Substitutions in a nanobody against an FprA family flavoprotein

Target, a bacterial FprA family A-type flavoprotein (possibly a single domain): MRKVAIVYTTQTGETEKMAESIADGVRAAGGEATLMKMEDVKDPAILNDFDAIALGSPTQEAKEIPAAAEFMERLAASGVTGKYCNAFGSYGWSGEAPYHLALKAERECGMKMIGEPLKAQQGIRDTDLDVCRAFGMKMVFGE

Starting nanobody, numbered sequentially along its chain: DVQLVESGGGLVQPGGSLRLSCAASESISSIYLMAWYRQGPGEQRELVAVIFNDGTTFYADSVKGRFTISRDNAKNMVYLLMSNLRPEDTAVYYCNRSVNGPWGQGTQVTVSS

This is the structural model for those sequences.
């Protein structure tokens, strides 16, 4: 059974809705999902207990918000590596944050990326949440 | 709003094969995922197989190599081909586009000597 950490930050609650639906998908696939706010993970070494990590941030000014950038620095410095990984987030205009997180996770943290990052436009619809559930299932099955 | 009707269940001997069908009331070409679940006596419902709109499939470990999920968008059908059936495959099988319902009547598969 794959243990999945869903580690995210949010401003308007939309990335949080995505994270909750990703967790639903993980559980439906037989995985164990744990939701964590990036701000609350002071020591990323706790992530060594997980098989896979989903990283979430909304996009502001064409990048991840500061809480996510700060978390990624802590993660890169922590030595946590080799986990299955993907990224997600909501956006108003362009949606670069999940792609920036995925790139940093691969290049700076040595994570094993499993699929394409997921972005969803603000005004999250039920169909977007269906995609989030599928993303969660892929966190369990993907290699 | 999409109605899903399962069929094709029945009694089969161990080692046998069966194909389940899931008929949708509307086009499935825009549905991001379709899945088969099963619930054995006194058990929780579990995911068996999933097919995504890009054709990617995943299977529960208990059925890998024995079951095949497929979709026919022109007929609005999803199928589960079950081969080399075992008594532990006995369950009511459901198709669904969601992880939490609503659930249809399902179709009973019984694998017994």
């Amino acid at each position: 059974m794959r243990k999945v950490a869903i580690v995210y930050t949010t401003q308007t609650g939309e990335t949080e809705k995505m994270a909750e639906s990703i967790a639903d998908g993980v559980r439906a696939a037989g995985g164990e999902a744990t939701l964590m706010k990036m701000e609350d993970v002071k020591d990323p070494a706790i992530l060594n207990d997980f098989d896979a990590i989903a990283l979430g941030s909304p996009t502001q000014e064409a990048k991840e918000i500061p809480a996510a950038a700060e978390f990624m620095e802590r993660l890169a410095a922590s030595g946590v590596t080799g986990k299955y990984c993907n990224a997600f987030g909501s956006y108003g205009w362009s949606g670069e944050a999940p792609y920036h997180l995925a790139l940093k996770a691969e290049r700076e943290c040595g994570m094993k990326m499993i699929g394409e990052p997921l972005k969803a436009q603000q005004g999250i619809r039920d169909t977007d949440l269906d995609v989030c559930r599928a993303f969660g299932m892929k966190m369990v099955f993907g290699e | 709003d999409v109605q899903l009707v399962e069929s094709g269940g029945g009694l089969v001997q161990p080692g046998g094969s069966l194909r389940l069908s899931c008929a949708a009331s509307e086009s499935i070409s825009s549905i991001y995922l379709m899945a088969w679940y099963r619930q054995g006596p006194g058990e929780q419902r579990e995911l068996v197989a999933v097919i995504f709109n890009d054709g990617t499939t995943f299977y529960a470990d208990s059925v890998k190599g024995r079951f095949t999920i497929s979709r026919d968008n022109a007929k609005n059908m999803v199928y589960l081909l079950m081969s080399n059936l075992r008594p532990e495959d006995t369950a009511v099988y459901y198709c669904n586009r969601s992880v939490n319902g609503p659930w249809g009547q399902g179709t009973q598969v019984t694998v017994s000597s």

Nothing here is measured in a lab: every structure and every outcome is a computed prediction.

Step 1. The starting nanobody has no reliable placement on the target, so its residues have no assignable contacts. What happens with Y32F in CDR1 and V50N in CDR2?

Prediction: The modelled interaction gets weaker, and the start remains the running best. One substitution removes a hydroxyl and the other makes a nonpolar site polar, but the placement is too uncertain to blame either.

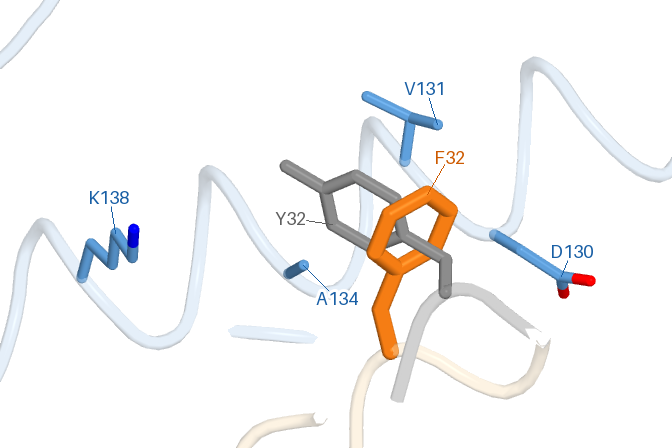
Binder Y32F near target D130, V131, A134 and K138, with the old side chain gray, the new one orange and target residues blue. Throughout, dashed lines are the polar contacts of just the one model drawn; a bond that most other predictions lack is treated as absent in the text.

Step 2. How does the start respond to F52Y in CDR2 with V99I in CDR3?

Prediction: These two slightly larger side chains are predicted to destabilize the complex and are dropped. The pose stays uncertain.

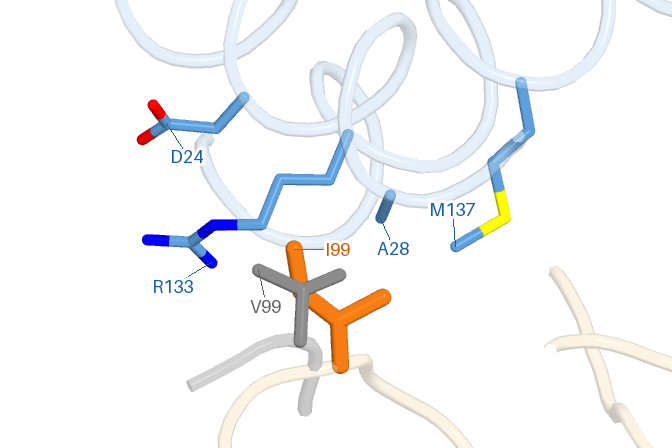
Binder V99I near target D24, A28, R133 and M137.

Step 3. What does F52Y, which adds a hydroxyl to the ring, do alone?

Prediction: Again the modelled interaction weakens. The hydroxyl is unfavorable by itself, though there are no dependable contacts to show why.

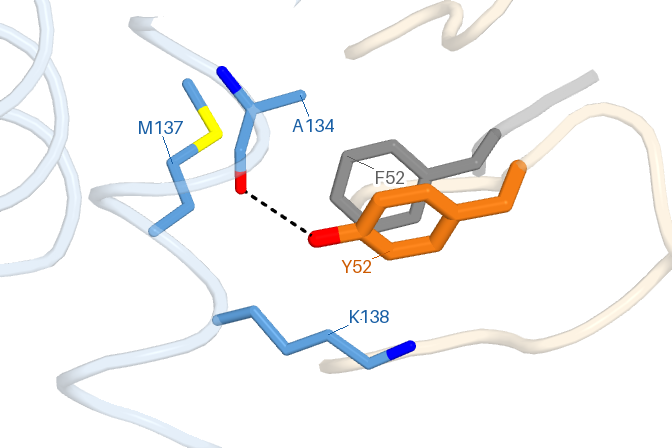
Binder F52Y near target A134, M137 and K138.

Step 4. What if Y32E puts an acid in place of the CDR1 aromatic ring?

Prediction: The modelled interaction is essentially unchanged, still without a settled pose, and the start is retained. The tyrosine seems to offer little that a glutamate cannot.

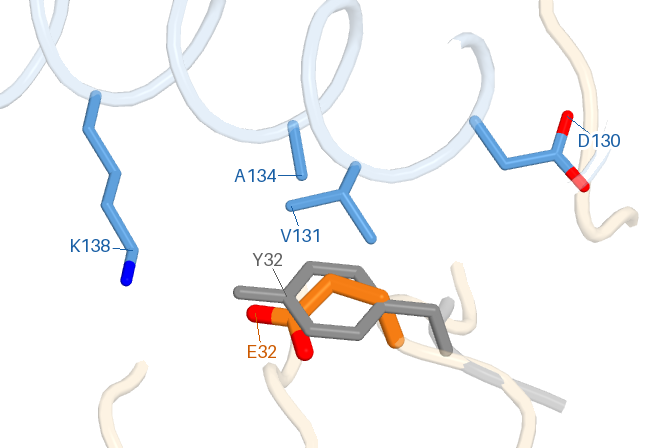
Binder Y32E near target D130, V131, A134 and K138.

Step 5. What follows when F52L and F58S remove two aromatic rings from CDR2?

Prediction: The pair is predicted to destabilize the complex and is discarded. Lost nonpolar surface could be responsible, but the orientation remains unresolved.

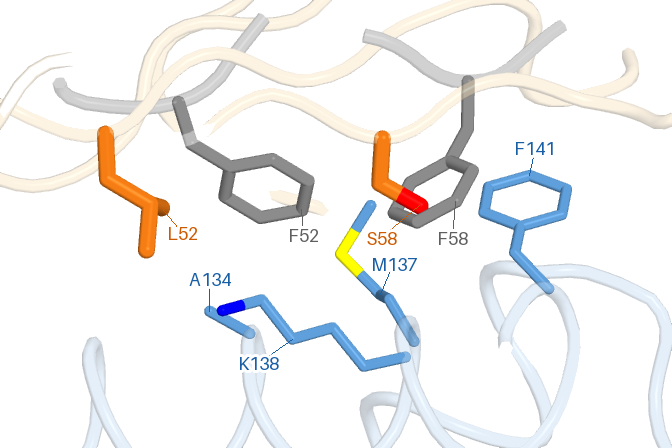
Binder F52L and F58S near target A134, M137, K138 and F141.

Step 6. How do F52Q and F58L fare, placing the polar residue at 52 and the leucine at 58?

Prediction: This arrangement also gives a weaker modelled interaction than the start, with no trustworthy pose to separate the two effects.

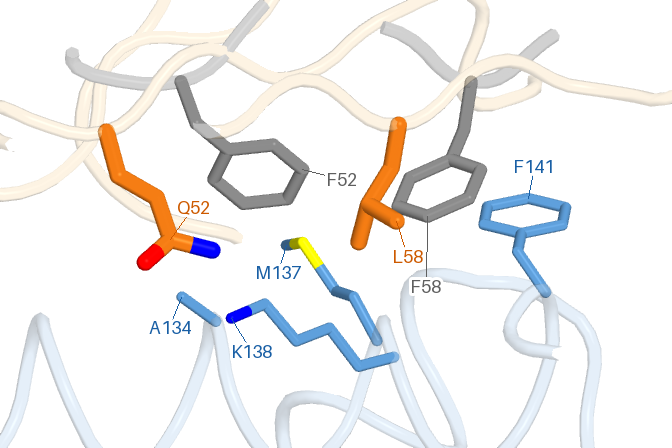
Binder F52Q and F58L near target A134, M137, K138 and F141.

Step 7. What does a positive charge do there, with F52R alone?

Prediction: Arginine is predicted to destabilize the complex, whose geometry is still uncertain. Every design replacing F52 has fallen behind the start, suggesting a preference for its plain nonpolar ring.

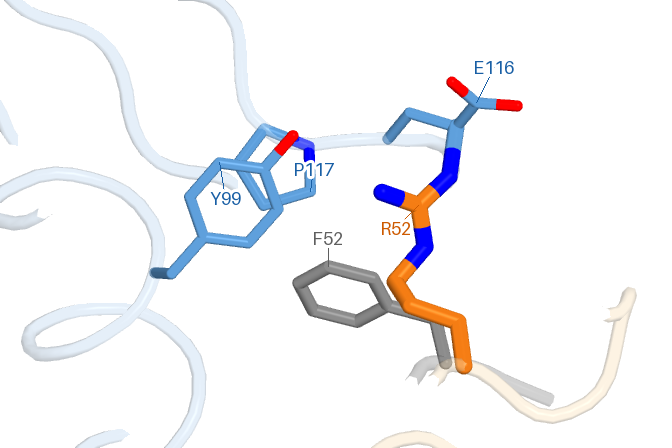
Binder F52R near target Y99, E116 and P117, with the old binder overlaid on the new pose.

Step 8. Still on the unplaced starting nanobody, what comes of Y32A and L33I, side by side in CDR1?

Prediction: The modelled interaction gets stronger, a credible pose appears, and this design becomes the running best. Binder A32 rests against target V131, while I33 packs against target R133, A134 and M137. A small side chain beside a branched hydrophobic one may let the loop sit close to this helix, though neither substitution is tested alone.

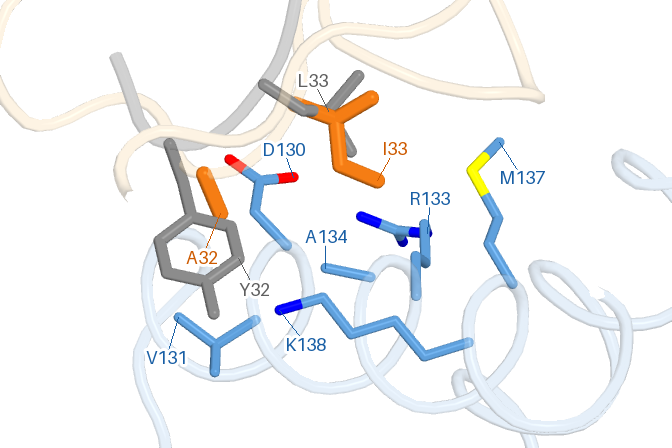
Binder Y32A and L33I near target D130, V131, R133, A134, M137 and K138.

Step 9. Binder N53 in CDR2 and G101 in CDR3 make no consistent contact with the target. What do N53G and G101Y do to the running best?

Prediction: Together they are predicted to stabilize the complex, and both are carried forward. Y101 forms a hydrogen bond with target D130, G53 has no steady partner, and binder V99 loses its contact with target D24. The new bond is a plausible cause, but the glycine may also help by allowing a different loop shape.

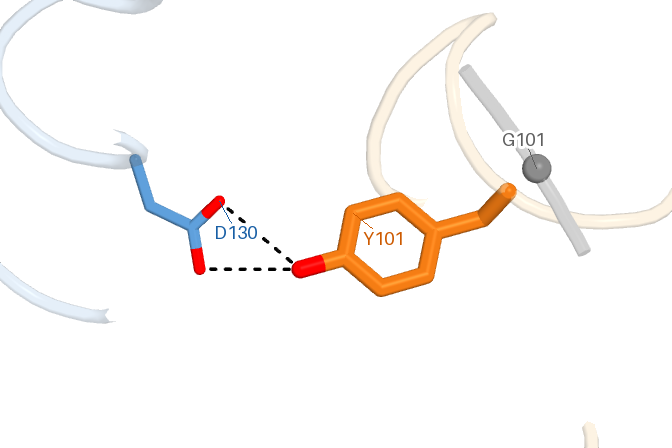
Binder G101Y near target D130.

Step 10. Binder N100 in CDR3 lies against target R133. What is the effect of N100D?

Prediction: The modelled interaction becomes much weaker, so N100 stays. Aspartate might seem a natural partner for arginine, but it ends up near the target's acidic D24. Repulsion between like charges probably explains the loss.

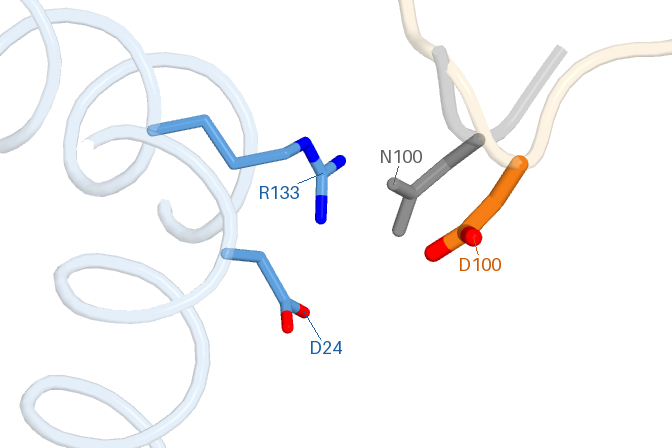
Binder N100D near target D24 and R133.

Step 11. Binder F58 in CDR2 packs against target F141, and N100 against R133. What if F58K accompanies N100D?

Prediction: This combination is predicted to destabilize the complex severely and is set aside. K58 still contacts F141. D100 now forms a salt bridge with R133 but remains near D24, and binder Y101 loses its hydrogen bond to target D130. Since N100D alone already causes a large loss, it is the likelier culprit, even with the bridge.

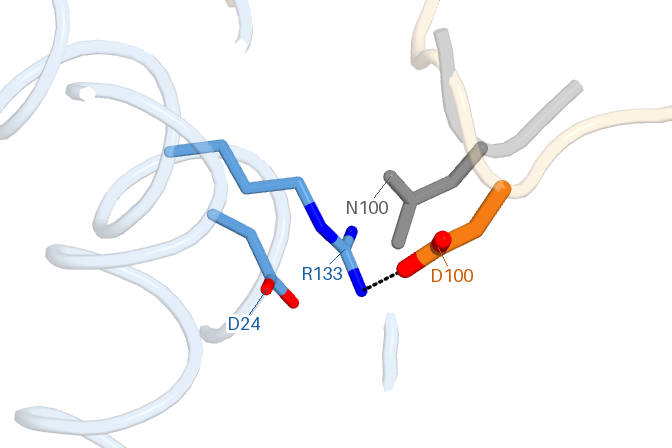
Binder N100D near target D24 and R133.

Step 12. Binder V50 in CDR2 touches target M137, and R97 in CDR3 forms a salt bridge with target D130. Where do V50M and R97A lead?

Prediction: To a far weaker modelled interaction with no reliable pose, so neither is kept. Alanine cannot make the salt bridge, and the longer methionine may crowd M137. Either could account for the result.

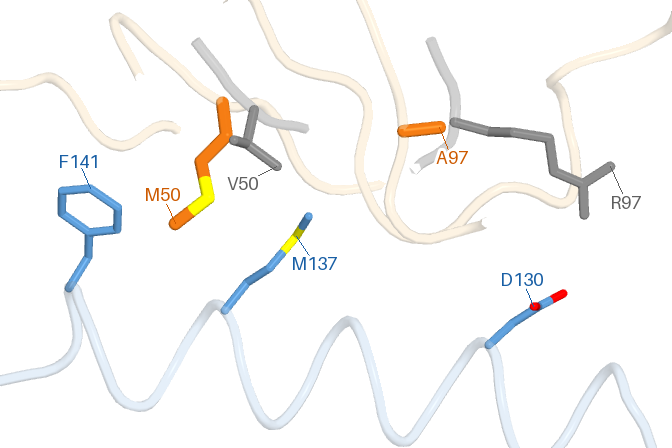
Binder V50M and R97A near target D130, M137 and F141.

Step 13. Binder T56 in CDR2 has no regular partner, while V99 in CDR3 packs against target A28. How do T56E and V99T fare?

Prediction: The modelled interaction strengthens, giving a new running best. E56 forms a salt bridge with target K138, and T99 only grazes A28. The added charge pair is the more apparent explanation, although the two substitutions are not separated.

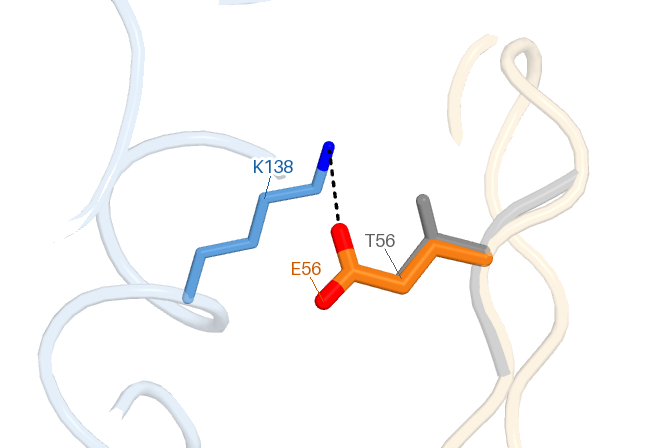
Binder T56E near target K138.

Step 14. Binder F58 still lies against target F141. What does F58K do by itself?

Prediction: It is predicted to stabilize the complex and joins the running best. K58 maintains the F141 contact, as lysine's long carbon chain can lie along a ring. Binder framework residue L47 gains contact with target A29, while binder V50 and F52 lose theirs with F141. A small shift in seating may underlie the gain, which also supports blaming N100D in step 11.

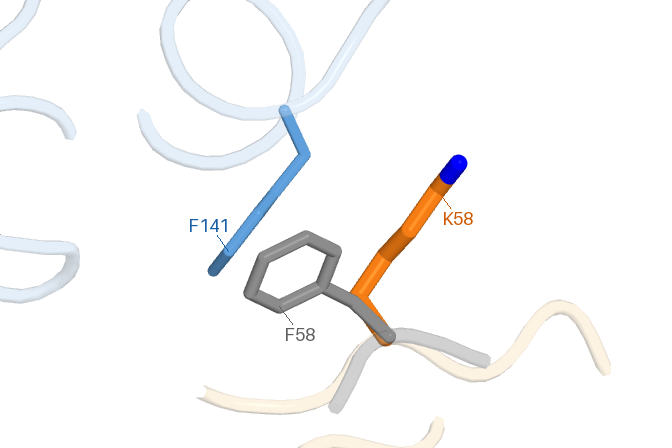
Binder F58K near target F141.

Step 15. Binder T57 in CDR2 has no persistent contact with the target. What happens with T57I?

Prediction: The modelled interaction gets stronger, and the substitution is kept. I57 makes no lasting target contact either, so the contacts do not explain the gain. It might support its neighbors, E56 and K58, indirectly.

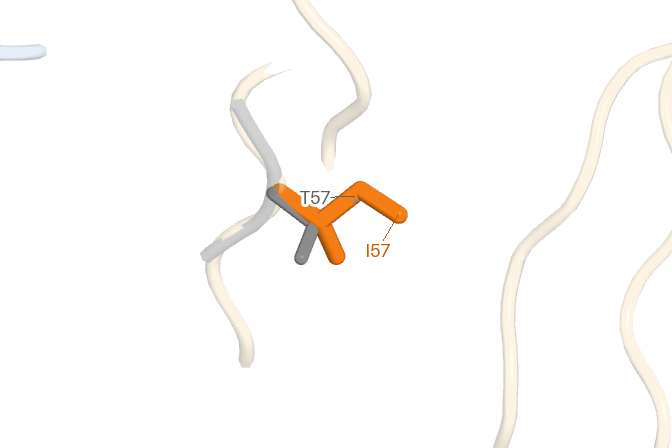
Binder T57I, with no target residue close enough to be drawn.

Step 16. Binder D54 in CDR2 forms a salt bridge with target K138, and S98 in CDR3 lightly brushes target D130 and R133. What results from D54N with S98K?

Prediction: A large destabilization is predicted, the pose becomes uncertain, and the running best stands. Asparagine removes the charge that paired with K138, while lysine may bring bulk and positive charge too near R133. Their shares of the loss are unknown.

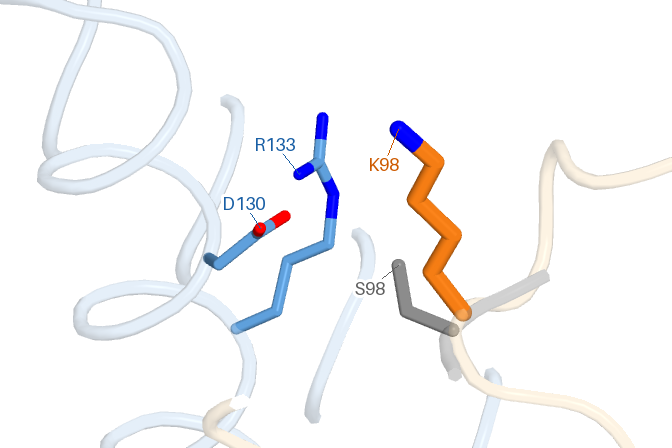
Binder S98K near target D130 and R133.

Step 17. Binder I33 in CDR1 packs against target R133, A134 and M137. What does I33P do?

Prediction: The modelled interaction gets much weaker, so I33 is retained. P33 keeps A134 and M137 but loses R133. Binder A32 leaves target V131, Y101 loses both its hydrogen bond and packing with target D130, and R97 comes near the like-charged target R133. New contacts, from binder I31 to target T127 and a hydrogen bond from binder Y37 to the backbone of target A28, do not compensate. The shorter, backbone-constraining proline probably reseats the nanobody.

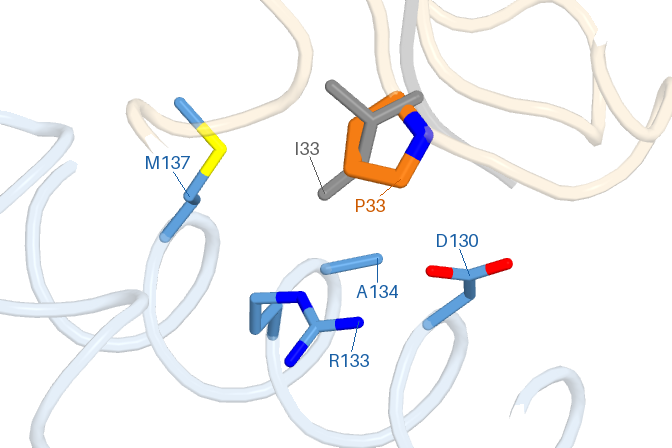
Binder I33P near target D130, R133, A134 and M137.

The overall best is the design from step 15, carrying Y32A, L33I, N53G, T56E, T57I, F58K, V99T and G101Y. It has a confidently modelled interface and a far stronger predicted interaction than the start.

Final nanobody: DVQLVESGGGLVQPGGSLRLSCAASESISSIAIMAWYRQGPGEQRELVAVIFGDGEIKYADSVKGRFTISRDNAKNMVYLLMSNLRPEDTAVYYCNRSTNYPWGQGTQVTVSS

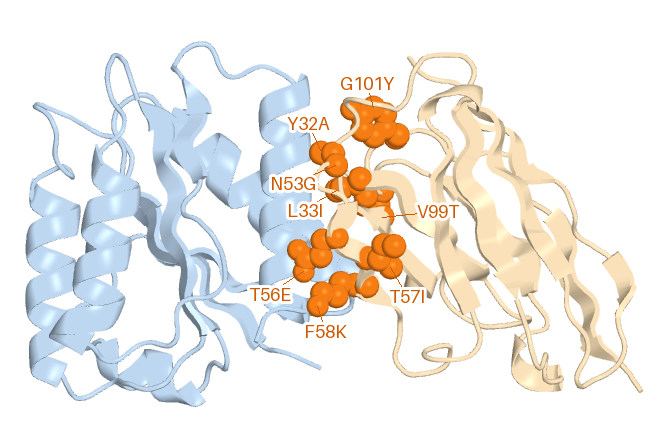
The final complex, with the target pale blue, the binder pale orange and side chains that differ from the start as orange spheres.

The predictions favor a binder that covers the target's helical surface from D130 to F141, along with A28 and A29, using nonpolar side chains in the middle. Binder I33 and F52 cover target A134 and M137, V50 adds to M137, and L47 touches A29, M137 and F141. Small A32 fits against target D130 and V131, and T99 rests on A28. Beside target F141, lysine at binder position 58 is preferred to phenylalanine, and isoleucine at 57 helps without a steady contact.

Around this core, the predictions favor matched polar partners. Target K138 pairs with two binder acids, D54 and E56. Target D130 takes a salt bridge from R97 and a hydrogen bond from Y101. Target R133 accepts a hydrogen bond from the neutral N100.

They disfavor aspartate at binder position 100, near target D24, as well as proline at 33 and tyrosine or arginine at 52. Removing the charge of R97 or D54 also looks risky, though each is tested only alongside another substitution, V50M or S98K respectively.